The target is the ribonuclease P protein component of Streptococcus pyogenes serotype M1.

Target sequence: MKKTYRVKREKDFQAIFKDGKSTANRKFVIYHLNRGQDHFRVGISVGKKIGNAVTRNAVKRKIRHVIMALGHQLKSEDFVVIARKGVESLEYQELQQNLHHVLKLAQLLEKGFESEEKH

Starting antibody Fv, with heavy (H:) and light (L:) chains each numbered sequentially: VH: EVQLVQSGAEVKKPGSSVKVSCKASGGIFEDYAFSWVRQAPGQGLEWMGGINPLLDTTNYAQKFQGRVTITADESTSTAYMELSSLRSEDTAVYYCARRNNVNGGDPGSWGQGTLVTVSS VL: NFMLTQPHSVSESPGKTVTISCTRSSGSIADYSVYWYQQRPGSAPTTVIYRDDKRPSGVPDRFSGSIDSSSNSASLTISGLKTEDEADYYCQSSDDRPRLAVFGGGTKLTVL

This is the structural model for those sequences.
């Protein structure tokens, strides 16, 4: 994932956690904050409870793949994707469905894509 | 109503260790961050450290680094604080507190406190 | 590390308004959430303000919290004081380098 699409600075993480909104499903928690930017930025958190380094990196790669595949369908906000226990057992398609679902609940999808769901 | 129930009072000798438990009821355990806070007689509140199961982080105040261990057991919905190498100045009431990280509307809650007395 | 400084004590009459200050020594008070706790003698603390200015359910609306970036401080304001408000009050904030939380020294509120 290109560095311009990453939440990198600790102050930016802290702003998201302090002032942002949170949304969750069974596999993910999303914090998000609109800071008046031109494109999205994402942080990914996969803790040691998820598994060893190989497992955590596999989960992170799947999340990045889903985020980058969505691309411009994502609203121009900062958000942090936090993986819950159980995410490590999901195949890519299931992970994609769960992540897409929580992003939709968080209203992070552009209106033309989201409006058909009536949330 | 969310409750935190702590283990009972303890009397300890200098040089020993104490482990205080904090059993939580209500909510999804992973979603809460736990803090341990102590209060010596007649003194204010002092943060010792905390654990965030959601983010998988544990942090300690510098004063207690090396003597305190904070853990959480999701299967029993219990947080623990262990303080080693006890001294008489460790005599205090020890509180657990928790706050929901996922629900921004949660003000948090406190346990009832556990008196630990360190005397010879 | 940083400190949170509160007045040691404040007093005011029933029906009046009191403000308890909480001044941060380094870093911005606005960058991290401020919490306020009430502690009556012999009891565990309870939250009266969370995330700067929000009231838990059951806390009267005469309790309010605010942030003043220019003085790098937070305030707890209690209007319409009642004798039951007599307690110790603590502010709390945090930092991320290193990750820690800090309590203010506490303020004893006397309602005369």
């Amino acid at each position: 994932m290109k560095k311009t699409y990453r939440v990198k600075r600790e102050k930016d993480f802290q702003a998201i956690f302090k002032d942002g909104k949170s949304t969750a499903n069974r596999k993910f928690v999303i914090y998000h904050l609109n800071r008046g930017q031109d494109h999205f930025r994402v942080g990914i958190s996969v803790g040691k409870k998820i598994g060893n380094a190989v497992t955590r990196n596999a989960v992170k790669r799947k999340i990045r793949h889903v985020i980058m595949a969505l691309g411009h369908q994502l609203k121009s906000e900062d958000f942090v994707v936090i993986a819950r226990k159980g995410v490590e057992s999901l195949e890519y398609q299931e992970l994609q469905q769960n992540l897409h679902h929580v992003l939709k609940l968080a209203q992070l999808l552009e209106k033309g894509f989201e409006s058909e769901e009536k949330h | 109503e969310v409750q935190l129930v702590q283990s009972g009072a303890e009397v300890k000798k200098p040089g020993s260790s104490v482990k205080v438990s904090c059993k939580a009821s209500g909510g999804i355990f992973e979603d809460y961050a736990f803090s341990w806070v102590r209060q010596a007689p007649g003194q204010g509140l002092e943060w010792m450290g905390g654990i965030n199961p959601l983010l998988d982080t544990t942090n300690y105040a510098q004063k207690f680094q090396g003597r305190v261990t904070i853990t959480a057991d999701e299967s029993t919905s219990t947080a623990y604080m262990e303080l080693s190498s006890l001294r008489s100045e460790d005599t205090a009431v020890y509180y657990c507190a928790r706050r929901n990280n996922v629900n921004g509307g949660d003000p948090g809650s406190w346990g009832q406190g556990t008196l630990v007395t360190v005397s010879s | 590390n940083f400190m949170l400084t509160q007045p040691h004590s404040v007093s005011e009459s029933p029906g009046k308004t009191v403000t308890i200050s909480c001044t941060r020594s380094s870093g911005s008070i606005a960058d991290y959430s401020v919490y306020w706790y009430q502690q009556r003698p012999g009891s565990a603390p309870t939250t009266v303000i969370y995330r700067d200015d929000k009231r838990p359910s059951g806390v009267p609306d005469r309790f309010s919290g605010s942030i003043d970036s220019s003085s790098n401080s937070a305030s707890l304001t209690i209007s319409g004081l009642k004798t039951e408000d007599e307690a110790d009050y603590y502010c709390q904030s945090s930092d991320d380098r290193p990750r820690l939380a800090v309590f203010g020294g506490g303020t004893k509120l006397t309602v005369l």

Every structure and binding outcome described here is a computational prediction, and none has been measured.

Provided H:P53L + L:Y32Q is present, the binder's hold on the target is predicted to tighten greatly. In CDR-H2, H:Leu53 keeps the backbone hydrogen bond that proline makes to Lys49 of the target, whose residues carry no prefix here. In CDR-L1, a tyrosine lying against Gln14 gives way to a glutamine that only grazes Gln14 and Lys18. L:Asp96 gains a hydrogen bond to Gln14, while H:Glu30 loses its salt bridges to Lys49 and Arg84, and H:Leu54 its backbone bond to Lys49. These contacts do not explain so large a gain, and this comparison cannot divide the credit. Both changes enter the parent sequence, the best design so far.

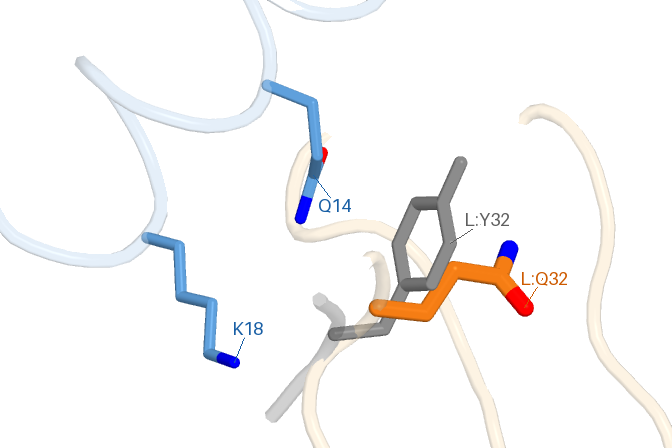
L:Y32Q beside Gln14 and Lys18, with the old side chain gray, the new one orange and target residues blue. Dashes in these pictures mark polar contacts in a single prediction; the text goes by what most predictions agree on, which may be fewer bonds.

If L:S33Y is engineered into this binder, the target is expected to find it a far looser partner. The serine in CDR-L1 only brushes Gln14 and Lys18, whereas tyrosine rests on Lys18 and hydrogen bonds to its backbone. However, the salt bridge from L:Asp52 to Lys18 disappears, as do hydrogen bonds from H:Leu53 and H:Asp56 to Lys49. The ring may win its contacts by displacing a charge pair and shifting the whole binder. Serine stays.

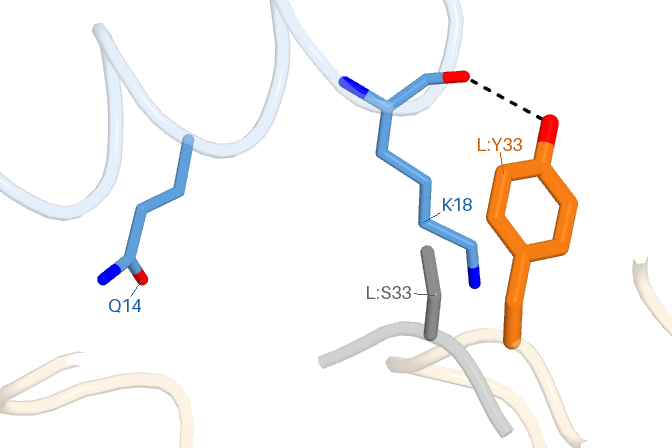
L:S33Y with target residues Gln14 and Lys18.

The L:R97K candidate has been modelled against the parent sequence, and its binding is judged probably worse. Arginine at this CDR-L3 position pairs with Glu10 and lies against Phe17, while lysine finds no lasting contact. The bond from L:Asp96 to Gln14 also goes, although CDR-L1 gains contacts with that glutamine. In this loop, positive charge alone seems not to reproduce the reach and flat surface of a guanidinium group. Arginine is retained.

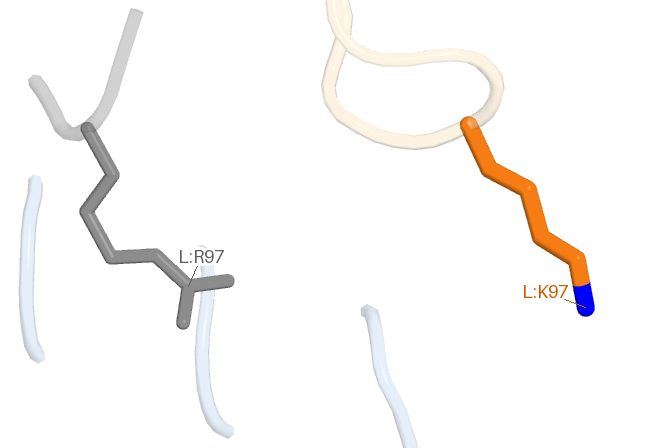
L:R97K, with the old binder laid onto the new pose and no target residue near enough to draw.

After L:S33A, the predicted affinity for the target is lower. Removing the hydroxyl leaves a faint contact with Lys18 and none with Gln14. Hydrogen bonds from L:Asp96 to Gln14 and from H:Val102 to Ser22 are lost, and new contacts, including a salt bridge from H:Glu74 to Lys49, apparently do not compensate. Since serine makes so little direct contact, its contribution may lie in positioning its neighbours. The change is dropped.

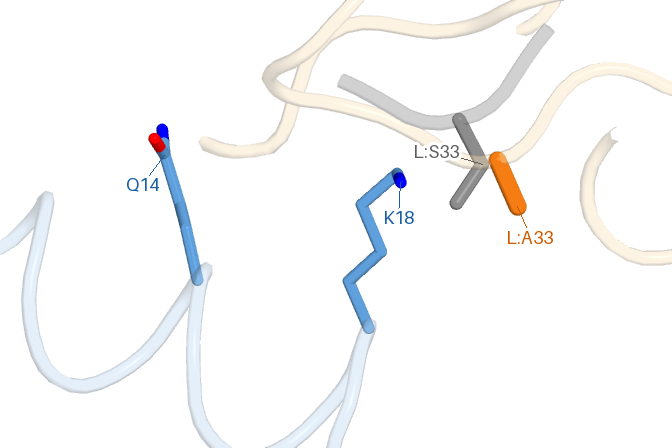
L:S33A near Gln14 and Lys18 of the target.

Against the parent sequence, L:Q32Y likely loses on predicted binding. The restored tyrosine again leans on Gln14, and the bond from L:Asp96 to Gln14 vanishes. This reversal isolates position 32 and suggests that glutamine supplies part of the first candidate's gain, perhaps by leaving Gln14 accessible in this arrangement of the loops. Glutamine remains.

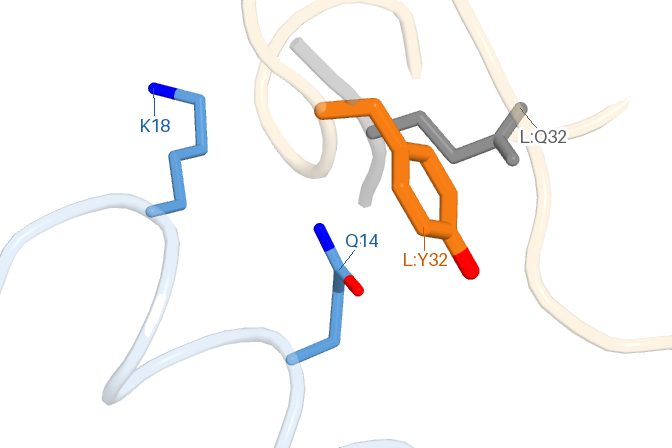
L:Q32Y alongside target residues Gln14 and Lys18.

Provided H:E30W + H:D56Y is present, the binder's hold is predicted to loosen greatly. Tryptophan in CDR-H1 settles against Lys49, which glutamate hardly reaches. In CDR-H2, H:Asp56 sits against Gly47 and hydrogen bonds to the backbone of Lys48 and Lys49; tyrosine exchanges these interactions for packing against the lysines. A small carboxylate suits the exposed backbone amides at the start of a helix, so its removal is a plausible cause. Neither change is tested alone, however, and light-chain bonds to Gln14 and Lys18 are also lost. Neither is kept.

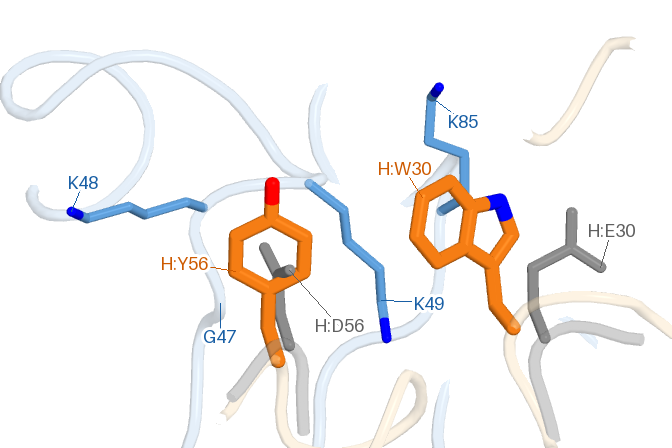
H:E30W + H:D56Y with target residues Gly47, Lys48, Lys49 and Lys85.

If H:G104K is built into the binder, the target is expected to find it a tighter partner. Glycine in CDR-H3 scarcely meets Ser22. Lysine runs along Tyr31 and hydrogen bonds to the backbone of Phe17, Lys18 and Gly20, where a target helix ends in a loop. Such helix ends expose carbonyl oxygens that suit an ammonium group, while the lysine's methylene groups can lie on an aromatic ring. This fit appears to outweigh the loss of a backbone bond from L:Ala30 to Lys18. The change joins the parent sequence.

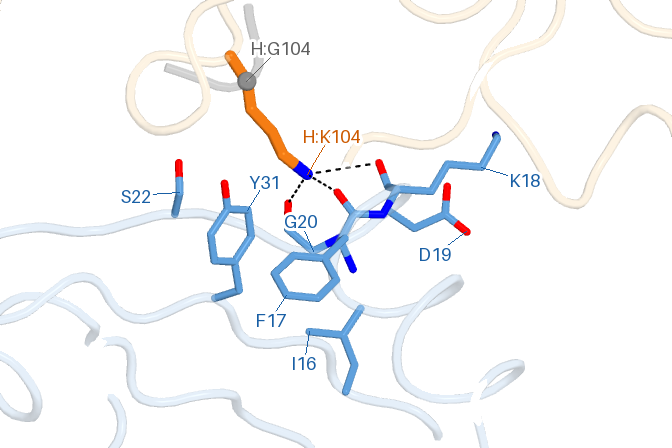
H:G104K among target residues Ile16 through Gly20, Ser22 and Tyr31.

The L:P98G candidate has been compared with this new parent sequence, and its computed binding is slightly better. Proline has no persistent target contact, and glycine merely skims Gln14. Nearby, L:Gln32 gains a hydrogen bond to Gln14 and L:Ala30 recovers its bond to Lys18. L:Arg97 trades its salt bridge with Glu10 for packing, and both it and L:Asp96 leave Phe17. Freeing the backbone from the proline ring may let CDR-L3 settle differently. Glycine is carried forward.

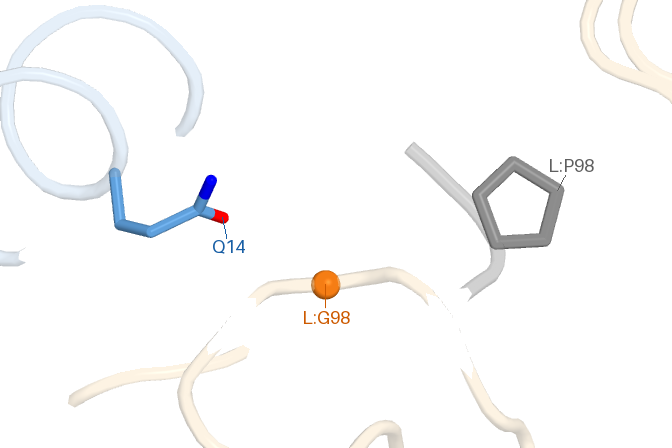
L:P98G near target Gln14, with the old binder laid onto the new pose.

After L:Q32M + L:R97S, the predicted affinity is about the same. Methionine replaces the hydrogen bond to Gln14 with packing, while serine preserves both the contact with Glu10 and the backbone bond to Gln14 that arginine now makes. L:Arg99 forms a salt bridge to Glu10, and CDR-H2 loses some packing against Val29 and Lys49. The gains and losses may offset each other, and the parent sequence stands.

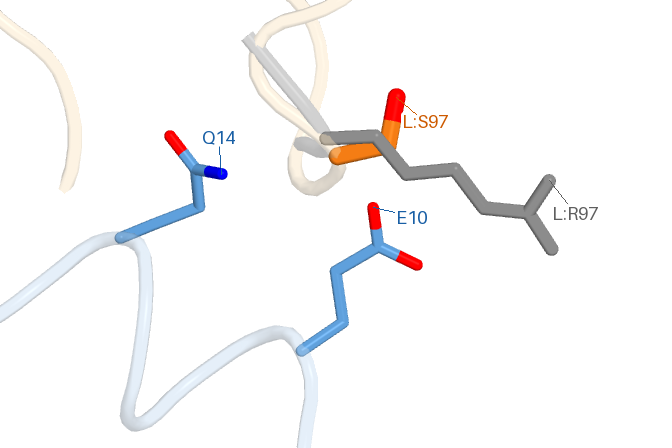
The L:R97S change of this pair, with target residues Glu10 and Gln14.

Against the parent sequence, L:R97S alone likely ties on predicted binding. Serine gives up the packing against Glu10 but keeps the bond to Gln14, which comes from the main chain and needs no long side chain. L:Arg99 again pairs with Glu10, and H:Glu74 with Lys49. A neighbouring arginine may thus cover for the missing one. The earlier lysine was tested beside L:Pro98 and brought no such replacement, which could explain the difference. Serine is not adopted.

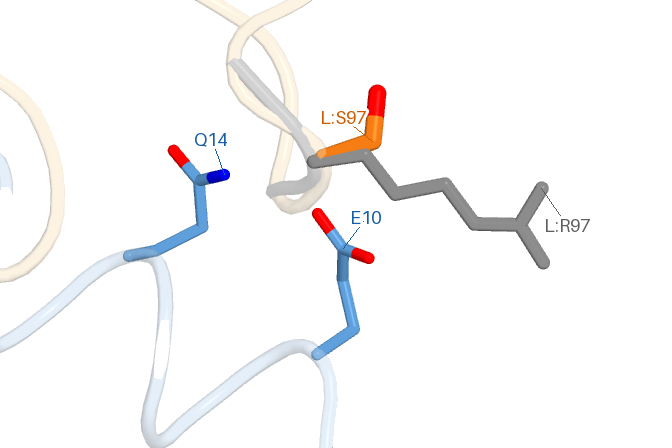
L:R97S on its own, beside target residues Glu10 and Gln14.

With L:Q32W present, the binder's hold is predicted to stay much as it is. The indole lies against Gln14 in place of glutamine's hydrogen bond. L:Arg97 loses its contacts with Glu10 and Gln14, but L:Asp31 and L:Asp96 now bond to Gln14. Bulk alone therefore seems a poor explanation for the earlier tyrosine result; it may matter more that Gln14 still finds polar partners. The parent sequence keeps glutamine.

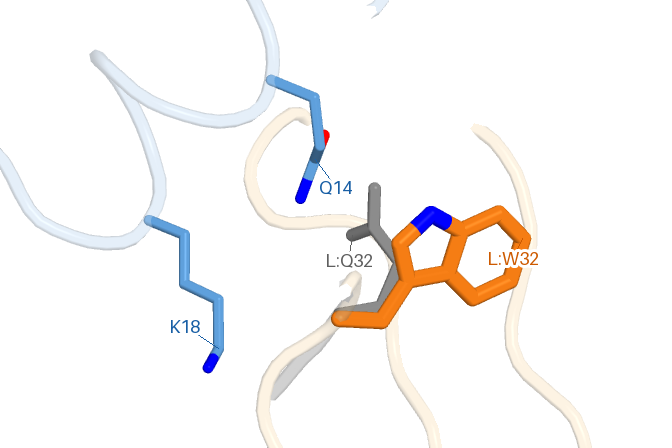
L:Q32W with Gln14 and Lys18 of the target.

If L:S33A + L:R97S is introduced, the target is expected to find the binder an essentially unchanged partner. Alanine, like serine, just reaches Lys18, and L:Ser97 retains the backbone bond to Gln14 while L:Arg99 pairs with Glu10. The earlier cost of alanine is not evident here. Both the parent sequence and the accompanying change differ, so the tolerance cannot be traced to either. Neither change is retained.

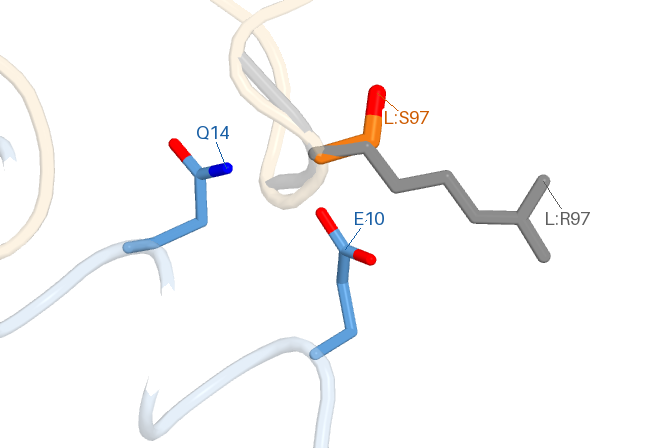
L:R97S in the paired candidate, with target residues Glu10 and Gln14.

The H:V102L candidate has been modelled against the parent sequence, and its binding is judged worse. Leucine preserves valine's backbone bond to Ser22 and its contact with Val29, and extends to Tyr31. At the same time H:Lys104 loses its place against Tyr31, and L:Gln32 its bond to Gln14. The longer side chain probably competes with its CDR-H3 neighbour for a surface that is already well covered. Valine stays.

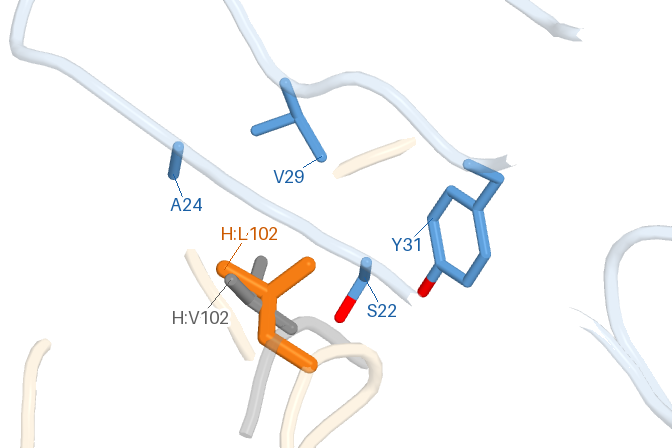
H:V102L with target residues Ser22, Ala24, Val29 and Tyr31.

After H:I28D, the computed affinity is about the same. Isoleucine and aspartate both make only glancing contact with Arg84 from CDR-H1, and the added negative charge forms no salt bridge with it. Elsewhere, H:Glu74 pairs with Lys49 and H:Asp56 meets Lys48, without evident benefit. An opposite charge at the rim of an interface may add little when it remains surrounded by water. Isoleucine is kept.

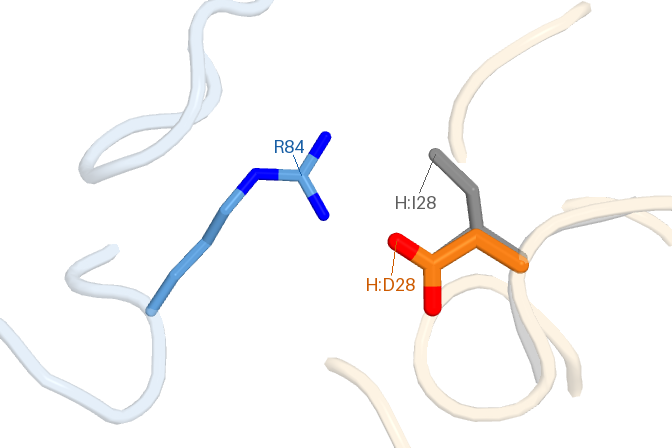
H:I28D near target Arg84.

Against the parent sequence, H:N101M likely ties on modelled binding. Either residue hydrogen bonds to Tyr31 through the CDR-H3 backbone, and no other contact changes. Exchanging a polar amide for a nonpolar thioether presumably matters little because the main chain does the work. Asparagine remains.

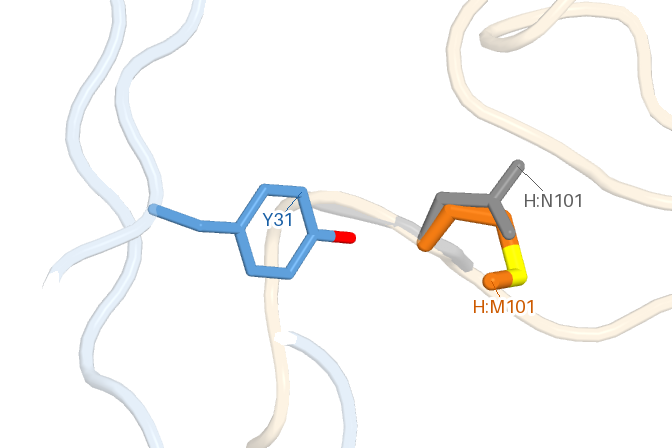
H:N101M beside target Tyr31.

Provided H:I28E + L:G98N is present, the binder's hold is predicted to loosen slightly. Like the residues they replace, glutamate stays at the fringe of Arg84 and asparagine at the fringe of Gln14. H:Glu30 gains a salt bridge to Lys49, but packing is lost between H:Leu54 and Val29, H:Leu55 and Ile82, and H:Asp56 and Lys49. A less snug CDR-H2 could account for the small decline, which cannot be assigned to either change alone. Both are set aside.

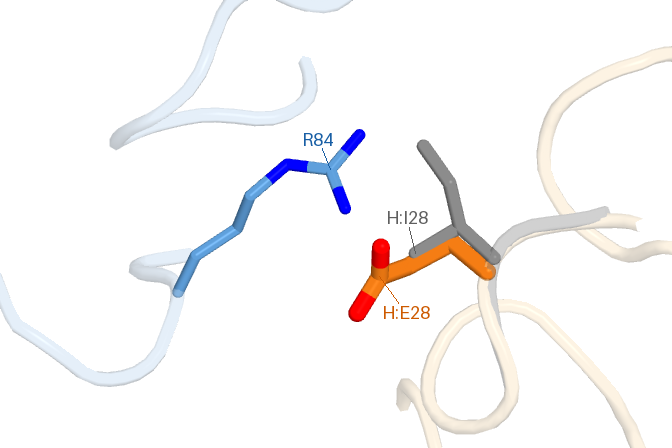
The H:I28E change of this pair, with target Arg84.

If L:G98S is engineered into the binder, the target is expected to find it a roughly equivalent partner. Serine lacks even glycine's faint contact with Gln14. L:Asp96 moves against Phe17 and Lys18, and L:Arg97 regains its salt bridge to Glu10, while H:Asp56 loses packing and L:Ala30 its bond to Lys18. The loop appears to have more than one comparable arrangement, so the special flexibility of glycine may be unnecessary. The parent sequence is unchanged.

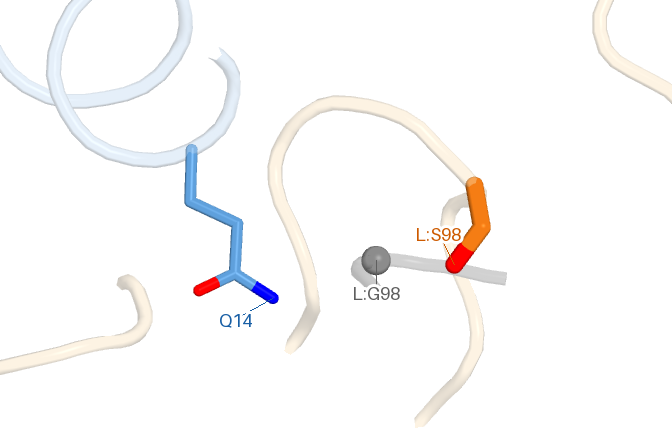
L:G98S near target Gln14.

The best design overall carries H:P53L + H:G104K + L:Y32Q + L:P98G. Its predicted binding is far better than that of the starting antibody, and its interface is modelled with confidence.

Final sequence: VH: EVQLVQSGAEVKKPGSSVKVSCKASGGIFEDYAFSWVRQAPGQGLEWMGGINLLLDTTNYAQKFQGRVTITADESTSTAYMELSSLRSEDTAVYYCARRNNVNKGDPGSWGQGTLVTVSS VL: NFMLTQPHSVSESPGKTVTISCTRSSGSIADQSVYWYQQRPGSAPTTVIYRDDKRPSGVPDRFSGSIDSSSNSASLTISGLKTEDEADYYCQSSDDRGRLAVFGGGTKLTVL

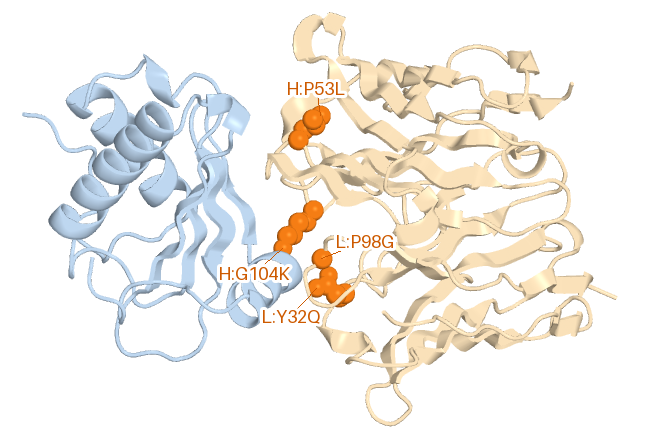
The whole final complex, with the target pale blue, the binder pale orange and side chains that differ from the start as orange spheres.

The predictions favor a binder that covers the target's strands with nonpolar groups and meets its exposed backbone with charged ones. H:Leu54, H:Leu55 and a compact H:Val102 cover Val29, Tyr31, Ile82 and the nearby helical Phe17. Lysine at H:104, reaching the backbone of Phe17, Lys18 and Gly20, gives the clearest gain from a single change. A small hydrogen-bond acceptor, H:Asp56, appears to suit the backbone of Lys48 and Lys49, while H:Asp31 and L:Asp52 supply charge partners for Arg84 and Lys18. Leucine at H:53 belongs to the favored combination, though its own role is unexplained.

Along the helix bearing Glu10, Gln14 and Lys18, the predictions favor polar partners for Gln14, such as L:Gln32 and the backbone of L:97, together with a small residue at L:33, most reliably serine, and glycine or serine at L:98. Positions H:28, H:101, L:32 and L:97 tolerate some variation, although tyrosine at L:32 and lysine at L:97 are probably unfavorable in the setting tested. The predictions disfavor tyrosine at L:33, leucine at H:102, and large aromatics placed together at H:30 and H:56, each of which adds packing while giving up interactions already in place.